# A helical minibinder for a Bacillales DUF2442 protein

Target, a DUF2442 domain-containing protein from Bacillales (possibly a single domain of it): MYSFKSAVGQMLIYFDKTFGQYALKIGDTVYEHHHSAESAADNVYMHSTGCYNWDSLEGVVETPSELSAWERL

Starting design, a 92-residue minibinder: RRRRSRRELRRAIREILEPYIADFMNTMNNIMRHAEQELSQALAAAEHHHHHHHSHAILLRALKRILNRAKLRFKRLIKRYKRAMMREIERA

The site combined a helical stretch of the target (S39, D42, N43, Y45, M46), the following loop (H47 to G50), and a second helical patch (Y52, D55, S56) next to E58. Target residues E32, H34 and H35 lay along one side. Helix 1 of the binder ran from target H35 past the loop to Y52, while helix 2 reached the target through binder residues R73, R76, R80 and Y81.

All structures and binding effects described here were computed, and none was measured. Each mutant was made from, and compared with, the best design up to that point, called the template. Substitutions always refer to the binder.

## The target's S39 helix and S48 loop

The double mutant I31M/Y81W scored far below the template, which was still the starting design. Binder I31 had rested against target S48, and binder Y81 had formed a hydrogen bond with target S39. The mutant could not be placed on the target with confidence, so its contacts were unknown. Methionine is longer and more flexible than isoleucine, and tryptophan is bulkier than tyrosine and lacks its hydroxyl. Either change could have disturbed the fit.

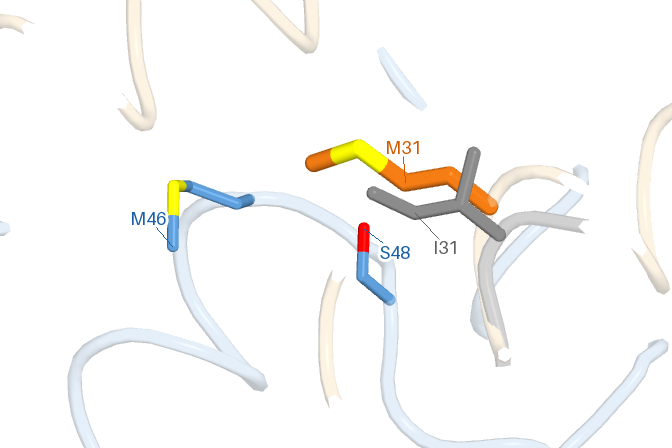
The I31M substitution near target M46 and S48, with the old side chain in gray, the new one in orange and target residues in blue. Throughout, dashed lines are the polar contacts of just the one model drawn; a bond that most other predictions lack is treated as absent in the text.

N30L with R73F was predicted to impair binding severely. Binder N30 had hydrogen-bonded to target E32 and to the backbone of S48 and T49, while lying against the loop from S48 to G50. Binder R73 had made a hydrogen bond to the backbone of target D55 and a salt bridge with E58. No reliable complex emerged. Leucine and phenylalanine side chains can form none of these polar bonds, which probably mattered, although the two effects could not be separated.

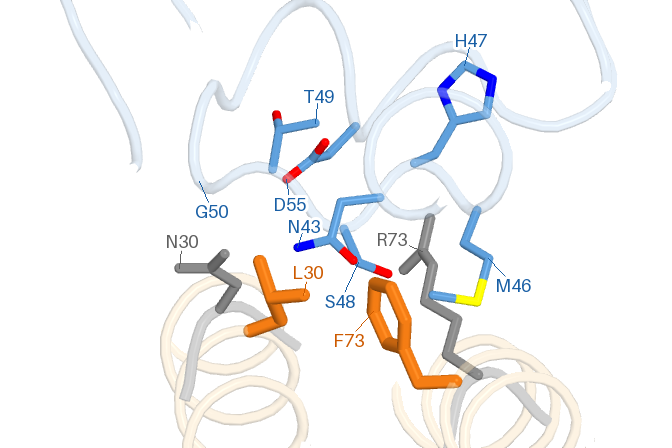
N30L and R73F, overlaid on the template's pose, with target N43, M46, H47 to G50 and D55.

For N30Y combined with H34L, the modelled interaction got much weaker. No dependable binding arrangement was found. Tyrosine put a large ring where the small amide of binder N30 had fitted against the target loop. Leucine replaced binder H34, whose polar ring had lain against target Y52, D55 and S56. Crowding at the loop and a poorer match to that polar patch were both plausible causes.

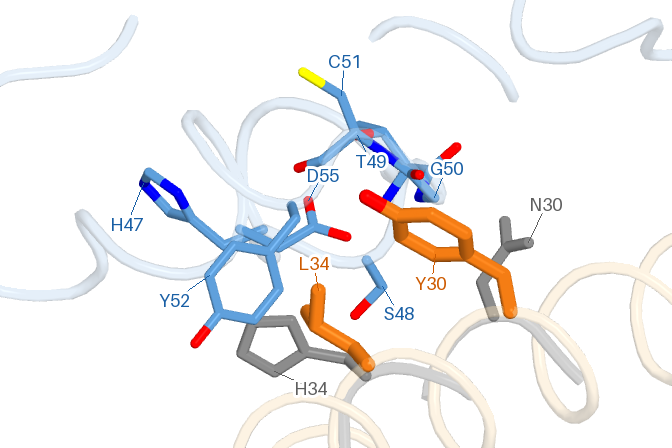
N30Y and H34L, overlaid on the template's pose, beside target H47 to Y52 and D55.

R80E alone greatly reduced predicted binding. Binder R80 had formed a salt bridge with target D42, hydrogen-bonded to N43, and packed against D42 and M46. The model gave no trustworthy position for the mutant on the target. A shorter, negatively charged side chain facing D42 would turn attraction into repulsion, the likeliest reason for the loss.

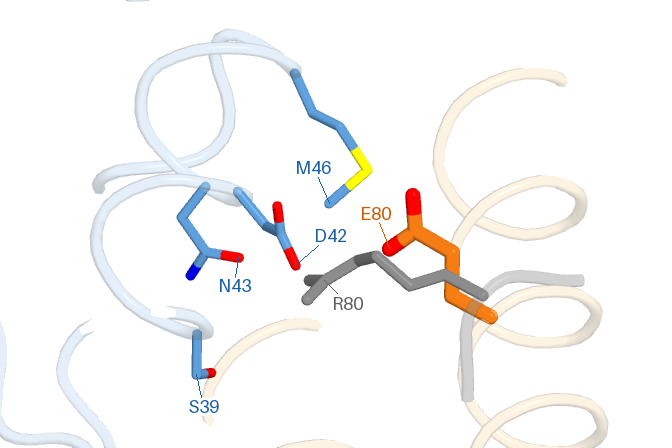
R80E, overlaid on the template's pose, among target S39, D42, N43 and M46.

Y81K scored far above the template and replaced it. Binder K81 kept the hydrogen bond to target S39 that tyrosine had made, and the new contacts appeared elsewhere on helix 2. Binder R76 and L77 now packed against target M46, and binder R80 against target Y45. A slender, flexible side chain may have let the helix settle more closely than an aromatic ring allowed, and its positive charge may have suited this acidic surface. That reading agreed with the earlier mutant carrying tryptophan here, though it had a second substitution.

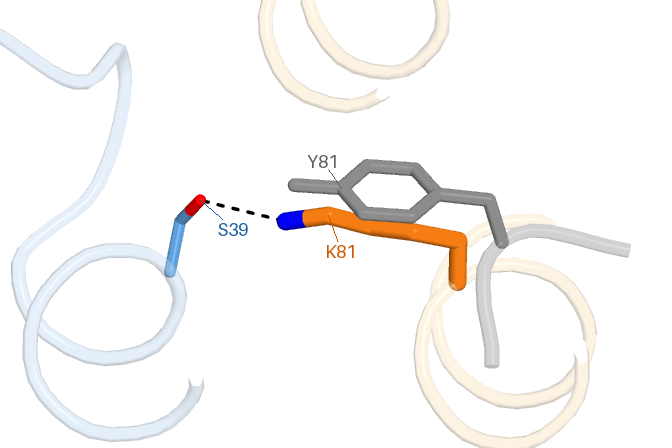
Y81K next to target S39.

With K81 in place, N30D was predicted to impair binding sharply. In the template, binder N30 hydrogen-bonded to target E32 and the S48 backbone and touched S48 and T49. The mutant's placement was too uncertain to assign contacts. Aspartate is almost the same shape as asparagine, but it lacks the amide's hydrogen-bond donor and would bring a negative charge close to target E32. Together with the leucine and tyrosine mutants, this suggested a need for a small, neutral donor at position 30.

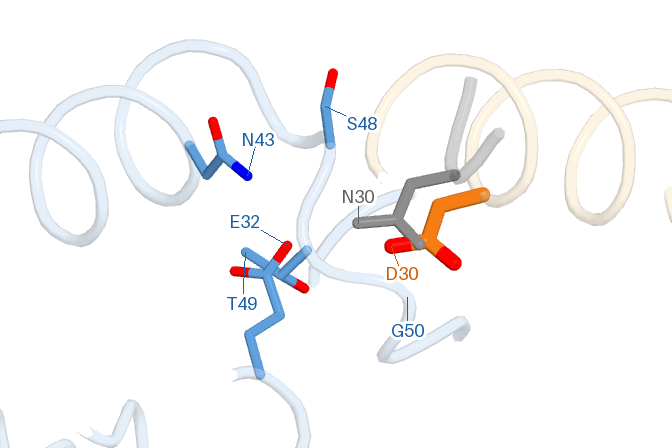
N30D, overlaid on the template's pose, with target E32, N43, S48, T49 and G50.

The modelled interaction got weaker with R76F. Binder R76 had packed on target M46 and formed a salt bridge with E58, whereas the phenylalanine lay against target D42, Y45 and M46 and could not pair with E58. Binder R73 exchanged a backbone hydrogen bond to target H47 for one to M46. Binder R80 lost its contact with target Y45, and binder N30 its contact with target T49. The rigid ring seemed to gain its own packing at the expense of its neighbours.

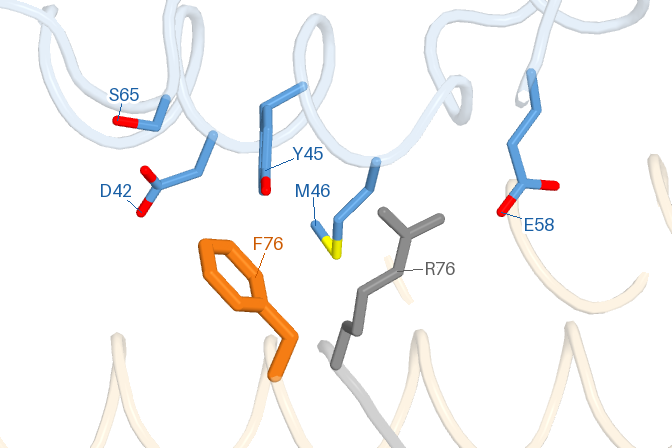
R76F with target D42, Y45, M46, E58 and S65.

L77I also scored below the template. Isoleucine packed against target M46 as leucine had, but the hydrogen bond from binder R73 to the backbone of target H47 disappeared. Isoleucine branches closer to the main chain and is less favourable in helices, so it may have shifted helix 2 enough to disturb that bond.

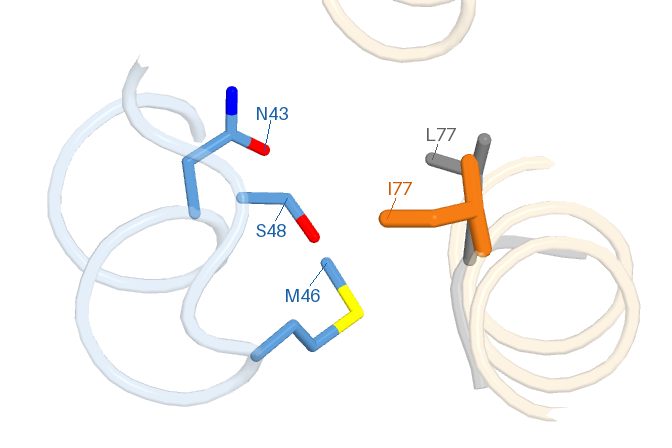
L77I near target N43, M46 and S48.

Predicted binding was reduced by I31V. Binder I31 had packed on target S48, which the shorter valine only grazed. Farther along helix 1, binder D23 lost its packing against target H34 and its hydrogen bond to the H35 backbone. Binder R73 gained contact with target E58 but lost its bond to the H47 backbone. The extra carbon of isoleucine apparently helped to seat the binder. Methionine, tried only alongside Y81W, had given no sign that a longer side chain would serve better.

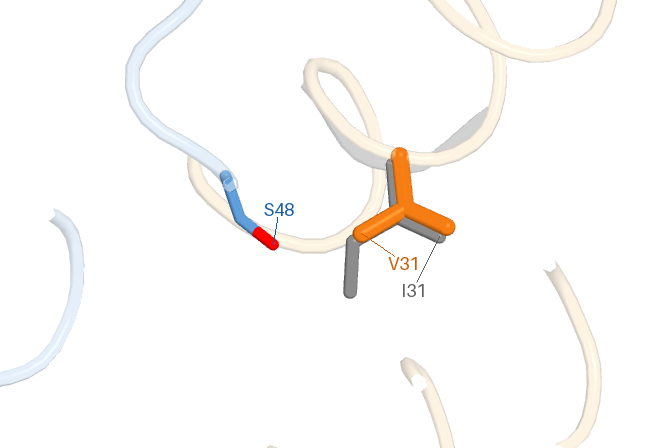
I31V beside target S48.

## The target's E58 side and positions along both binder helices

R69E left predicted binding essentially unchanged, and the Y81K design remained the template. Binder R69 had only brushed target E58, and the glutamate made no lasting contact with the target. Binder E38 came to rest against target Y52. Unlike position 80, this position tolerated charge reversal, probably because the arginine had been so loosely engaged.

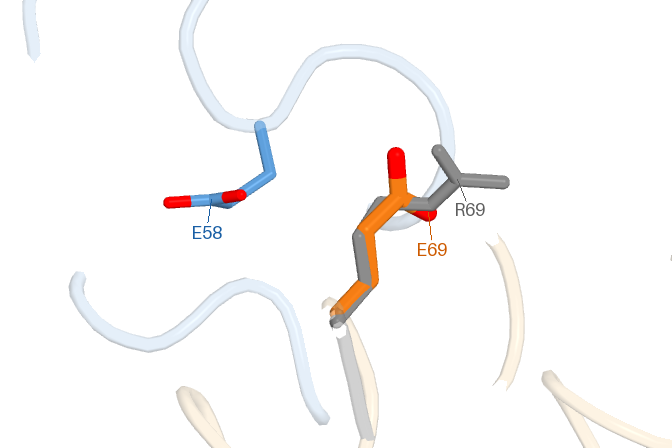
R69E near target E58.

R33E scored level with the template and was not kept. Neither arginine nor glutamate at binder position 33 touched the target consistently. Although it was next in sequence to binder H34, this side chain appeared to lie outside the binding face.

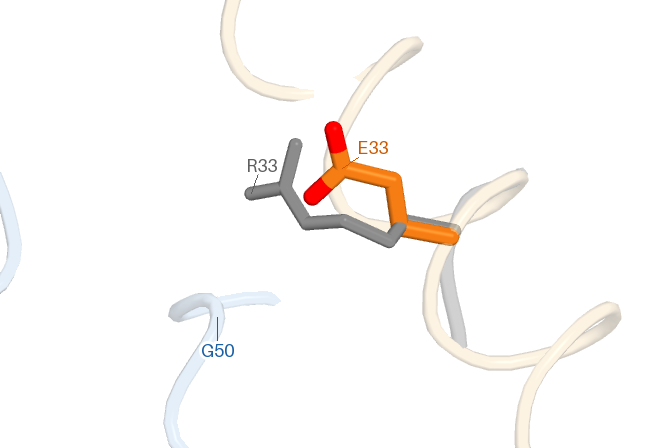
R33E with target G50.

F74L together with R76Q was predicted to improve binding, and this mutant became the template. Binder position 74 had no persistent target contact as either residue. Binder Q76 gave up the salt bridge to target E58, kept the packing on M46 and added packing on Y45. Target E58 now formed a salt bridge with binder R69, while binder R73 packed against it and no longer made a salt bridge. Binder N30 lost its contact with target T49.

The salt bridge from position 76 was thus dispensable in this design, so its loss may not have been the whole problem in R76F. Flexible glutamine may have fitted against target Y45 and M46 more easily than a ring. However, F74L could have altered the packing within the binder, and neither substitution was tested alone.

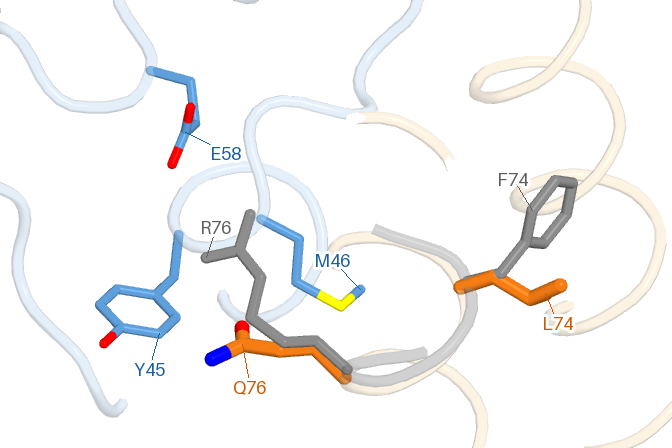
R76Q and F74L with target Y45, M46 and E58.

On the new template, R7E made no appreciable difference to the modelled interaction. Binder position 7, near the start of helix 1, was out of contact with the target before and after. Reversing a charge this far from the site had no evident effect, and the arginine stayed.

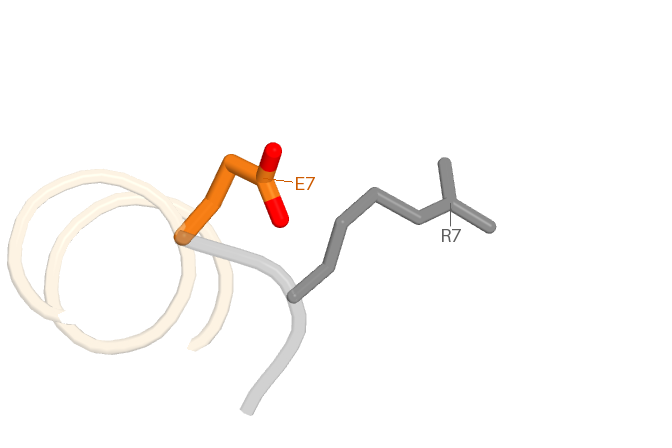
R7E, with no target residue close enough to be drawn.

## The target's Y52 patch and its surroundings

Q37H scored about the same as the template and was not adopted. Histidine at binder position 37 lay against target Y52 as glutamine had, while binder Q41 lost its packing on that ring. Both an amide and an imidazole can rest on a tyrosine, and neither offered a clear advantage here.

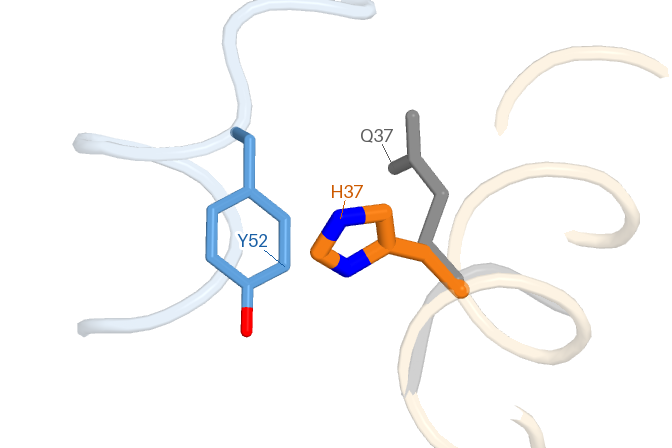
Q37H against target Y52.

Predicted binding was likewise unchanged by Q41E, so the template stood. Binder E41 retained both the hydrogen bond and the packing that glutamine had made with target Y52. Either side chain can accept a hydrogen bond from a tyrosine hydroxyl, which probably explained the tolerance. A salt bridge also appeared between binder R83 and target E66, without a net gain.

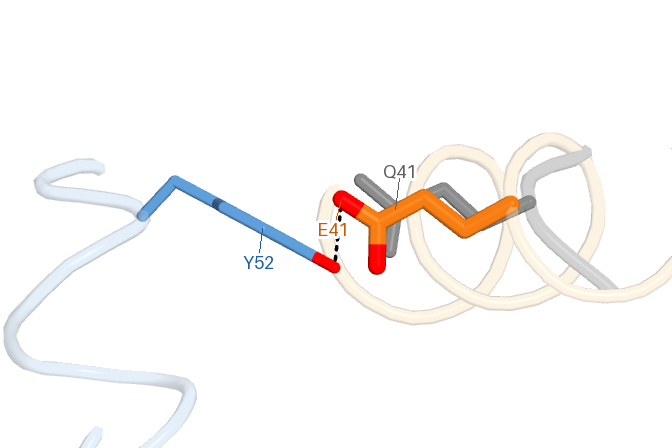
Q41E against target Y52.

With M28E, the modelled interaction was neither stronger nor weaker. Binder position 28 made no sustained contact with the target as methionine or as glutamate. The change from a hydrophobic to a charged side chain evidently mattered little to the interface, and it was not carried forward.

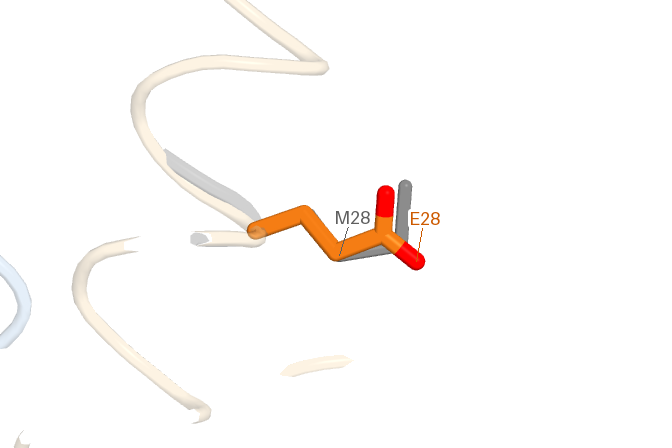
M28E, with no target residue near enough to be shown.

R69D scored on a par with the template and was set aside. By now binder R69 formed a salt bridge with target E58, and aspartate removed it without making a stable contact of its own. Binder R73 also stopped packing on target E58, while binder E38 gained a hydrogen bond and packing with target Y52. These gains may have offset the losses, or the salt bridge may have contributed little. Both explanations were compatible with the R69E result.

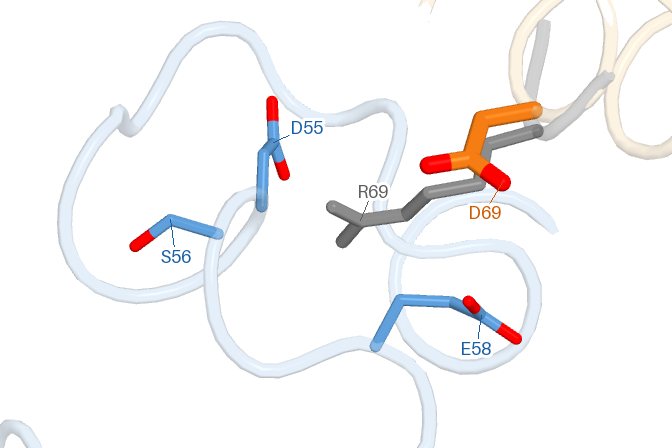
R69D near target D55, S56 and E58.

H34N combined with Q41E left predicted binding much as it was, and the template was retained. Binder H34 had packed on target Y52, D55 and S56. The smaller asparagine kept only the D55 packing, but hydrogen-bonded to target D55 and the H47 backbone. Binder E41 preserved the contacts with target Y52, which binder E38 also touched. At target E58, the salt bridge from binder R69 and the packing from binder R73 were lost. Since Q41E alone had been neutral, asparagine appeared to be an acceptable replacement at position 34, trading packing for polar bonds.

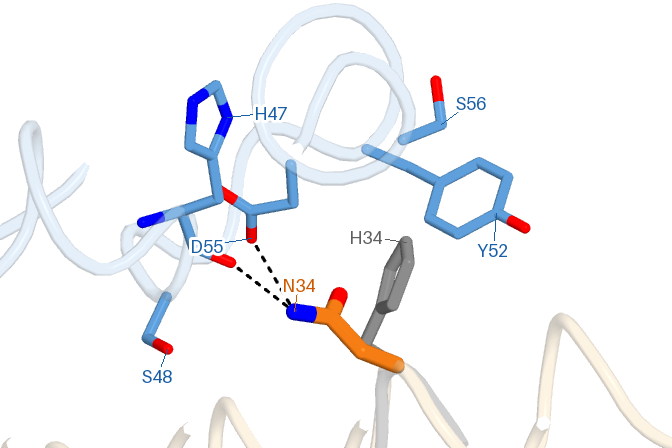
H34N with target H47, S48, Y52, D55 and S56.

## The interface as a whole

The best design carried F74L, R76Q and Y81K: RRRRSRRELRRAIREILEPYIADFMNTMNNIMRHAEQELSQALAAAEHHHHHHHSHAILLRALKRILNRAKLRLKQLIKRKKRAMMREIERA

It scored far above the starting design, and its interface was predicted with confidence. In this complex, binder R73 hydrogen-bonded to the backbone of target M46, H47 and D55. Binder R80 kept its salt bridge with target D42 and reached the S65 backbone, and binder R87 formed a salt bridge with target E38.

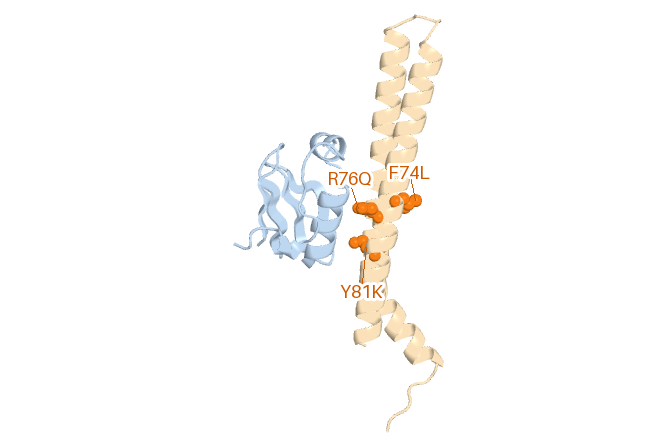
The whole final complex, with the target in pale blue, the binder in pale orange and the side chains that differ from the start as orange spheres.

On binder helix 1, the predictions favored asparagine at 30, as a neutral donor to target E32 and the S48 backbone, and isoleucine at 31 against target S48. Binder D23 at target H35 and S39, and binder T27 at target N43, also formed part of the modelled interface but were never varied. Around target Y52 and D55, several polar side chains served about equally well at binder positions 34, 37 and 41.

On binder helix 2, the predictions favored arginine at 80 opposite target D42, leucine at 77 against target M46, and lysine over tyrosine at 81 beside target S39. Arginine at 73 supplied hydrogen bonds to the target backbone, though it was never replaced on its own. Glutamine at 76, paired with leucine at 74, suited the surface of target Y45 and M46.

The changes to avoid, according to the predictions, were an acid at binder position 30 or 80, phenylalanine at 76, valine at 31 and isoleucine at 77. Hydrophobic or aromatic replacements at 30 were also suspect, though tested only in double mutants. Acidic residues at binder positions 7, 28, 33 and 69 were tolerated but brought no predicted benefit.